# Designing a minibinder for a Leclercia VOC family protein

Target sequence: MKKTDCHGCAFRIESQTVPQAHVSLGGVRAGESSFLKENKMMAVTTGVQHIGLAVSKLEESAAFFTRILGWEEVKRREDYPAIFVRDNALTITLWKTQTDDPVEFNRKTNVGLHHLALRVENKADLFQLLEVLKANQIEIEFEPTVIREGPSMHMMCYDPSGIRIEFYYPGQG

Starting binder: QRSFLDNPEDRETARALLERYLRFYPENKDVYAKNGITESDVVEAVIDRLARRYGDKEEAREFVEEVLSQ

Backbone model:
Amino acid sequence: MKKTDCHGCAFRIESQTVPQAHVSLGGVRAGESSFLKENKMMAVTTGVQHIGLAVSKLEESAAFFTRILGWEEVKRREDYPAIFVRDNALTITLWKTQTDDPVEFNRKTNVGLHHLALRVENKADLFQLLEVLKANQIEIEFEPTVIREGPSMHMMCYDPSGIRIEFYYPGQG
Amino acid sequence: QRSFLDNPEDRETARALLERYLRFYPENKDVYAKNGITESDVVEAVIDRLARRYGDKEEAREFVEEVLSQ
């Protein structure tokens, strides 16, 4: 088996080959509409492995996740520098901006992250978190509020580097 | 193999969490009630957080009940 260097030609076409014409649903059917349905319903990815965030205040942003949210620091790189933090399901990799004058986070002008939503299991978690965020002088955009008619509830804040963070209670059902 | 119930640092962490949640409840009773949150719901929220962190809801409940009985 051999890897071929391609100037943007061979491999992209092969993955785009769609089976030709479908057969009618009125009888025996195979083909285009069946493949389209399954492709739309069959994600190849199974979840988020990690999210990398560029941060201007590395130690403070890491402390936001560890001290306020109770995440664990799992790795630190001195050379970038970078700090990796994790809860039970998600790793966030925090990477120090490489300039002394970084472009600020701005969801309205910068292509990229609009916000990051983190799930909490219970409504009480939102109100406990609100008090902890206030005690640590975290900028709160809005306090816990019901989404539309509920049962979902959320709040929004900014981490020390200005990244927009949402806490989301989806409801019990 | 190892239960968080047998680790002194984990027990201390769990106790601090419960005490923090319960400290806020009586000070904010009206806000909690407005949002449909009872004291039992606060206790259950702590149990759920401990279960998620340490992997055993029955042990988490046992620990919380032990602390509340003191």

All structures and binding effects here come from computation rather than measurement.

## 1. R53F

Binder R53, in helix 2, grazes the target's G70 and N88. How does the R53F candidate bind compared with the starting design?

It is predicted to bind more weakly, with no reliable placement on the target. Such slight original contacts do not explain the loss.

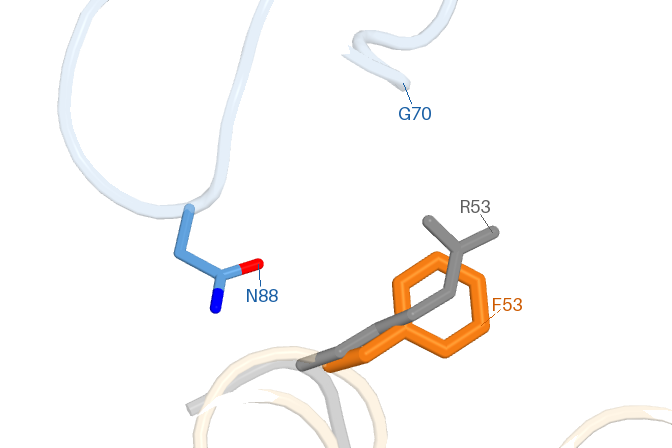
R53F near G70 and N88, with the old side chain gray, the new one orange and target residues blue. Each close-up shows one of several predicted models, with close polar atoms joined by dashes; the text goes by what most predictions agree on, which may be fewer bonds.

## 2. Y21L and F24H

In binder helix 1, Y21 hydrogen-bonds to target D125 and rests against Q128, while F24 lies against E131. Are Y21L and F24H likely to strengthen binding?

No, they probably weaken it greatly, and the pose becomes uncertain. Leucine lacks tyrosine's hydroxyl and histidine is more polar than phenylalanine; either could matter.

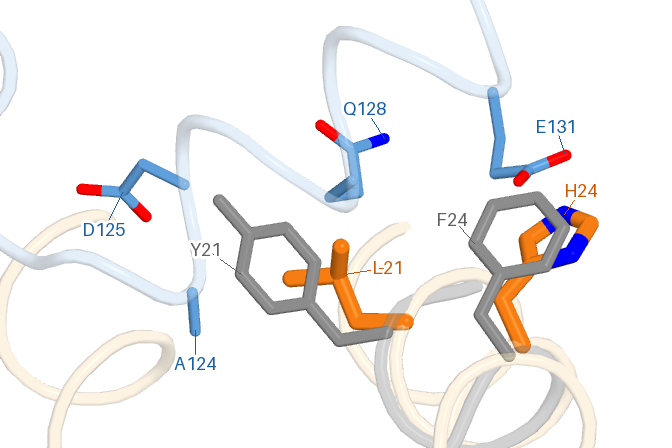
Y21L and F24H overlaid on the earlier pose, near A124, D125, Q128 and E131.

## 3. D48R

Binder D48, in helix 2, hydrogen-bonds to target N122 and presses against E121, another acid. Is D48R harmful or helpful?

Harmful, the prediction says, and no dependable pose emerges. Arginine removes the like-charge pairing, but may be too long to keep the N122 bond.

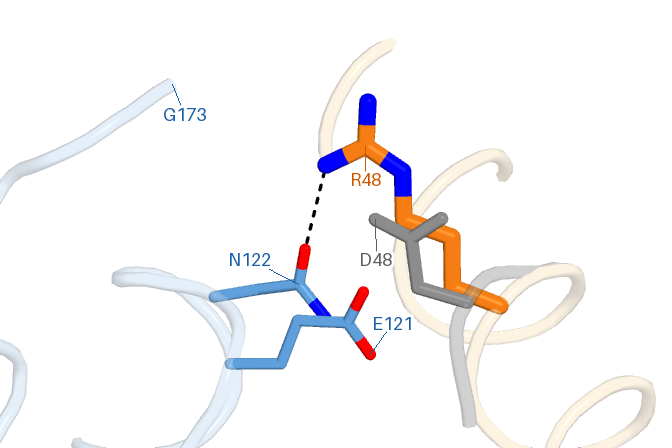
D48R near E121, N122 and G173.

## 4. Y21H

Binder Y21 bonds to target D125 and leans on Q128. Should we expect Y21H to boost binding?

No, expect a steep decline, with no clear placement. Histidine can donate a hydrogen bond, but perhaps cannot reach D125.

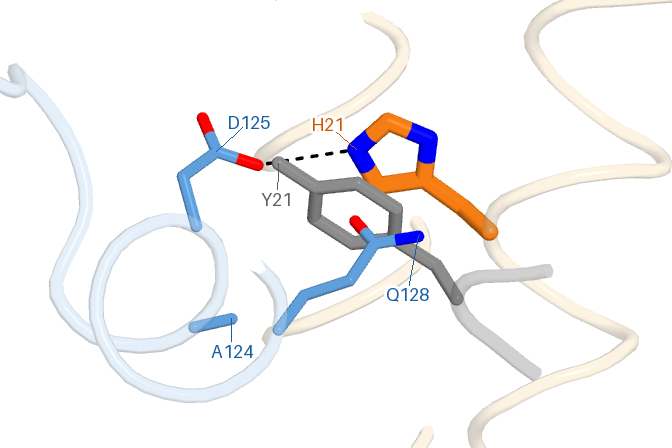
Y21H near A124, D125 and Q128.

## 5. D48E

Binder D48 touches target E121 and bonds to N122. Is binding preserved with D48E?

No, predicted binding is reduced and the pose is unresolved. The charge is unchanged, which suggests that the extra length suits this spot poorly.

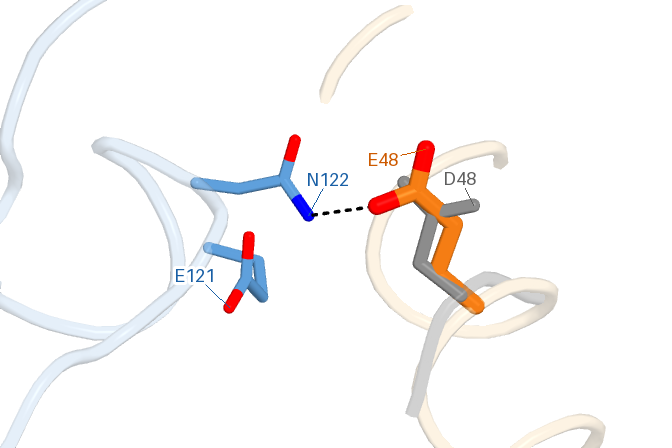
D48E near E121 and N122.

## 6. F24M

The ring of binder F24 lies against target E131. Is binding enhanced by F24M?

No, it is predicted to diminish, and the placement is unreliable. Methionine is also nonpolar, but its flexible chain may pack less firmly.

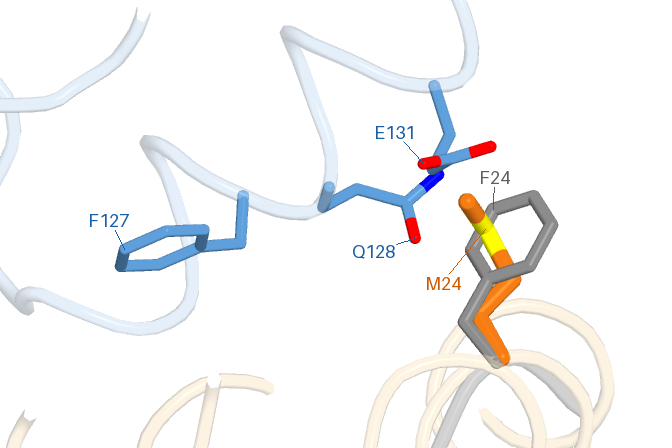
F24M near F127, Q128 and E131.

## 7. I37M and V42Y

Binder loop residue I37 nestles against target K123, A124 and F127, while V42 in helix 2 brushes A124. How does a candidate with I37M and V42Y compare with the running best?

Its modelled binding is far weaker, with no trustworthy pose. Methionine may fit the patch poorly, or tyrosine may crowd A124.

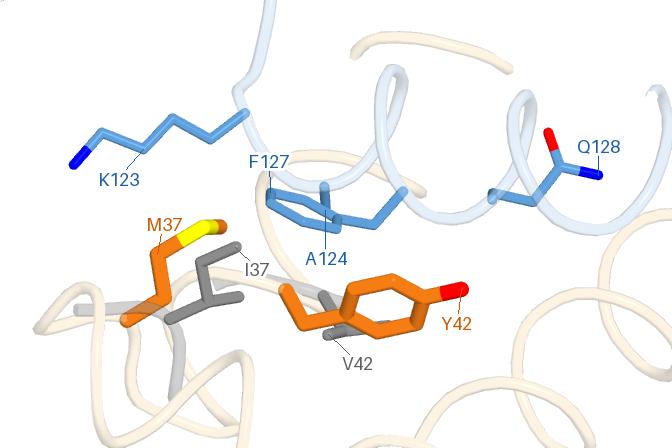
I37M and V42Y overlaid on the earlier pose, near K123, A124, F127 and Q128.

## 8. Y21N

Binder Y21 spans target D125 and Q128. Is Y21N likely to strengthen binding?

No, it probably weakens it, and the pose is in doubt. Asparagine is polar but, like histidine, lacks tyrosine's reach.

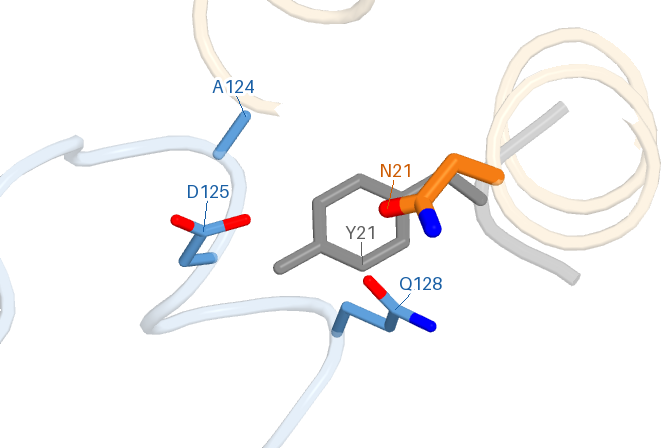
Y21N near A124, D125 and Q128.

## 9. Y21S and D48E

Binder Y21 and D48 bond to target D125 and N122, respectively. Do Y21S and D48E harm or help the complex?

They are predicted to harm it, leaving no settled pose. Serine's hydroxyl may sit too close to the backbone to replace tyrosine's, but D48E is unfavorable even alone.

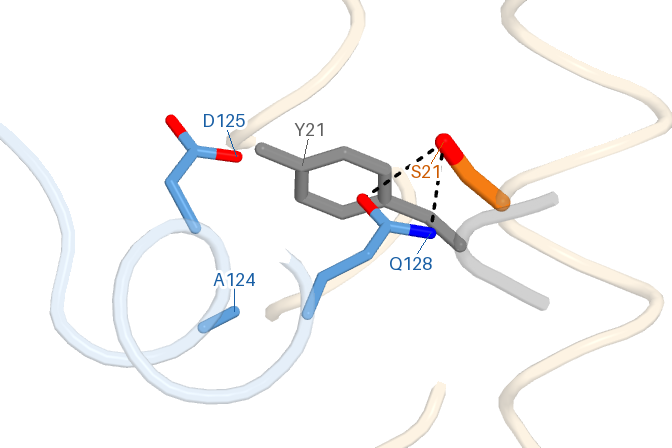
Y21S near A124, D125 and Q128.

## 10. N28K

Binder N28, in helix 1, only skims target E131. Should we expect N28K to boost binding?

Yes, a boost is likely, and this candidate becomes the running best. K28 hydrogen-bonds to target Q128. Its length probably bridges the gap, and its positive charge should suit the nearby E131.

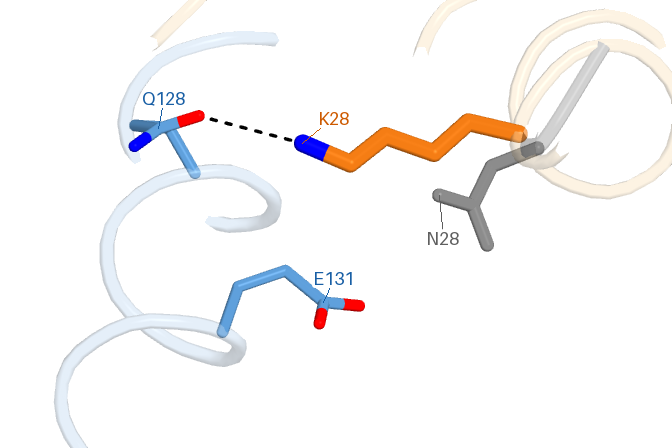
N28K near Q128 and E131.

## 11. K28R and A45E

Binder K28 bonds to target Q128, and A45 in helix 2 sits against N122. Is binding preserved with K28R and A45E?

No, predicted binding falls sharply and the placement becomes uncertain. Glutamate may crowd N122 and repel target E121, or arginine's broader tip may fit poorly.

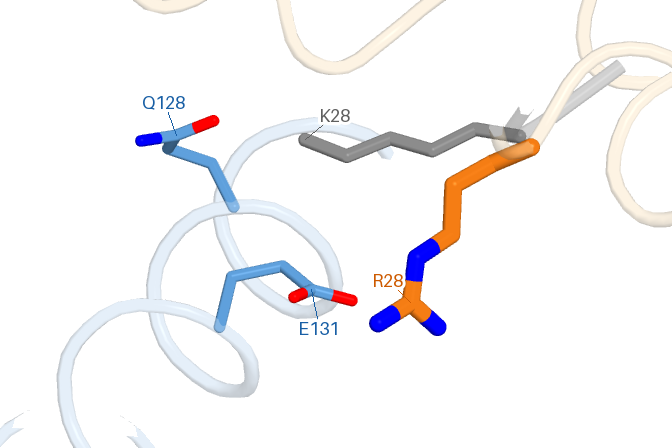
K28R overlaid on the earlier pose, near Q128 and E131.

## 12. F24I

In the running best, binder F24 no longer makes steady contact with the target. Is binding enhanced by F24I?

Yes, predicted binding improves, and I24 joins K28 in the running best. It packs against target Q128 and E131, while binder Y32 gains a hydrogen bond to Q128 and Y21 gains one involving the backbone. A compact, branched side chain may let helix 1 settle closer.

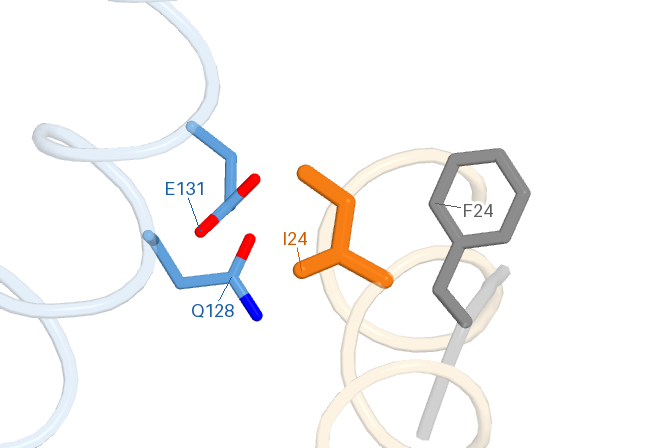
F24I near Q128 and E131.

## 13. I24Q and N35M

Binder I24 touches target Q128 and E131. N35, also in helix 1, makes a backbone hydrogen bond with K123 and rests on F127. How do I24Q and N35M compare with the running best?

The candidate is predicted to bind much more weakly, without a credible pose. Glutamine makes a nonpolar contact polar, and methionine removes an amide that can hydrogen-bond; either may be responsible.

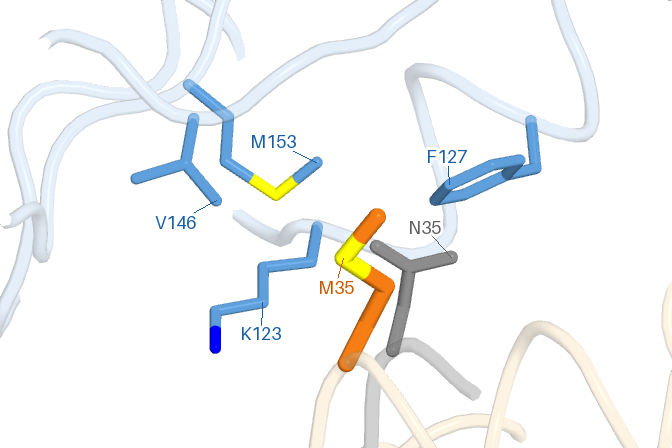
N35M near K123, F127, V146 and M153.

## 14. P26A and E62R

Neither binder P26 in helix 1 nor E62 in helix 3 steadily touches the target. Are P26A and E62R likely to strengthen binding?

Yes, likely, and both carry forward. Neither new residue makes steady contact, so the interface does not explain the gain. Replacing proline might steady the helix, or the charge reversal might help indirectly.

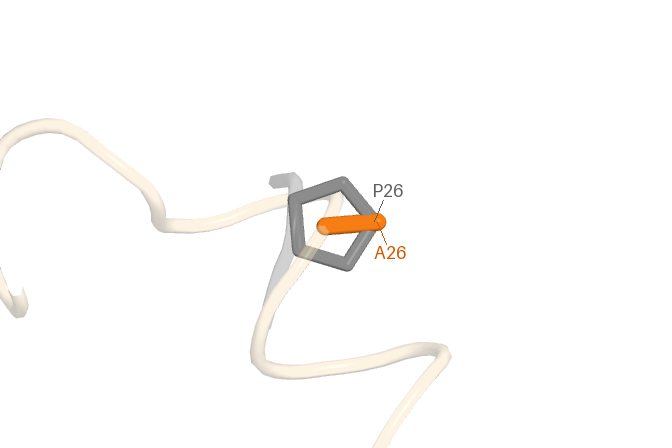
P26A, with no target residue close enough to draw.

## 15. D48N and R52K

Binder D48 contacts target E121 and N122, while R52 in helix 2 forms a salt bridge with E121. Are D48N and R52K harmful or helpful?

Neither: the prediction is roughly neutral, so the running best stands. N48 keeps aspartate's contacts without its charge, while K52 trades the salt bridge for a backbone hydrogen bond with target N88. Relieved repulsion may offset the lost attraction.

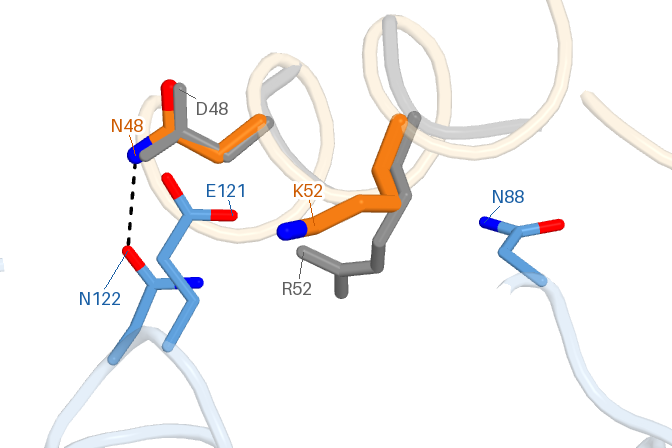
D48N and R52K near N88, E121 and N122.

## 16. Y21L and D48N

Binder Y21 bonds to target D125 and Q128, and D48 to N122. Should we expect Y21L and D48N to boost binding?

No, expect a large decline. L21 keeps the Q128 contacts but loses the D125 bond, N48 still meets E121 and N122, and binder R20 gains contact with target V132. The missing D125 bond is the likeliest cause, given the other substitutions at 21, though this pair cannot prove it.

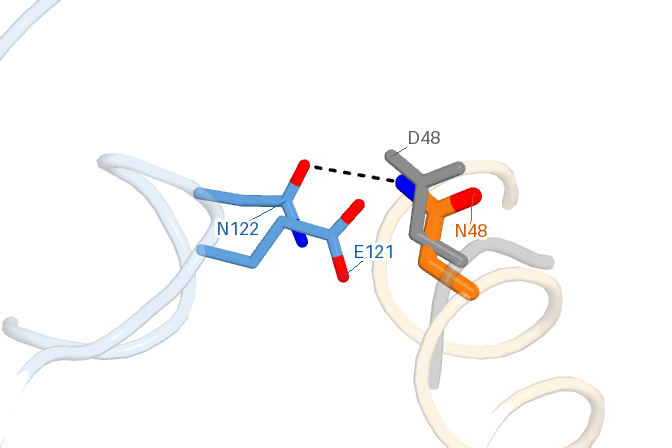
D48N near E121 and N122.

## 17. I24L and V31I

In binder helix 1, I24 lies against target Q128 and E131, and V31 against F127. Is binding preserved with I24L and V31I?

No, predicted binding is reduced. Both new residues keep the same partners, so the contacts offer no explanation. Altered branching or added bulk may spoil a close fit.

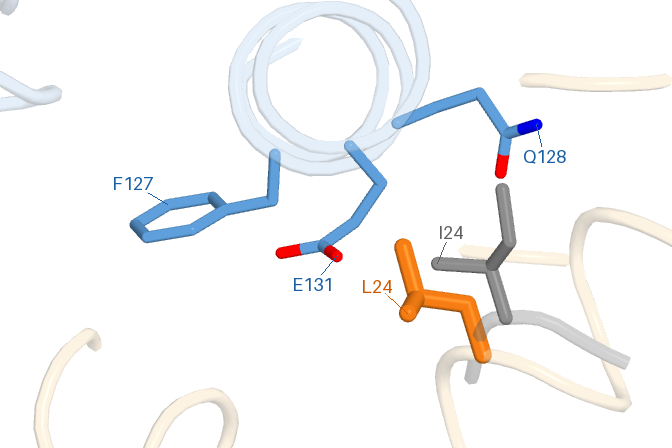
I24L near F127, Q128 and E131.

## 18. K28Y

In the running best, binder K28 lies against target E131 and forms a salt bridge with it. Is binding enhanced by K28Y?

No, it is predicted to diminish. Y28 packs against E131 and hydrogen-bonds to it, and binder R52 gains contact with target N88. A neutral hydroxyl seems a poor replacement for the charge pair.

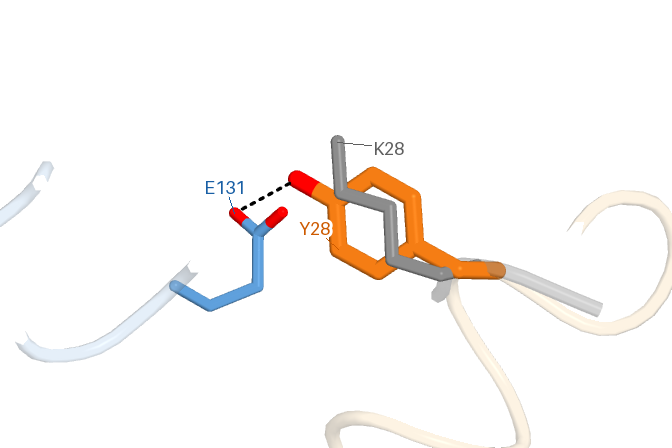
K28Y near E131.

## The best design and what the target favors

The best design carries F24I, P26A, N28K and E62R, and is predicted to bind far better than the start, with a confidently modelled interface.

Final binder: QRSFLDNPEDRETARALLERYLRIYAEKKDVYAKNGITESDVVEAVIDRLARRYGDKEEARRFVEEVLSQ

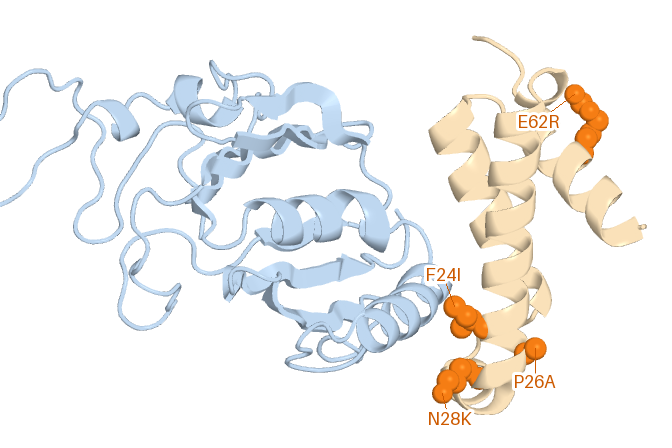
The final complex, with the target pale blue, the binder pale orange and substituted side chains as orange spheres.

Along the target helix from K123 to E131, the predictions favor tyrosine at binder position 21 to reach D125, isoleucine at 24 against Q128 and E131, and lysine at 28 to pair with E131. Binder V31, Y32, N35 and I37 gather around target F127, with Y32 also bonding to Q128 and N35 to K123. This cluster looks worth keeping, though its substitutions are tested only in pairs and Y32 is never varied.

At the target's E121–N122 loop, the predictions favor small A45, a short hydrogen-bonding side chain at 48 and a positive one at 52. D48 with R52 serves about as well as N48 with K52. Away from the interface, A26 and R62 are favored as a pair.

The predictions argue against shorter side chains at 21, methionine at 24, tyrosine at 28, longer side chains at 48 and phenylalanine at 53. Added bulk at 42 or 45 is also suspect, on evidence from paired substitutions alone.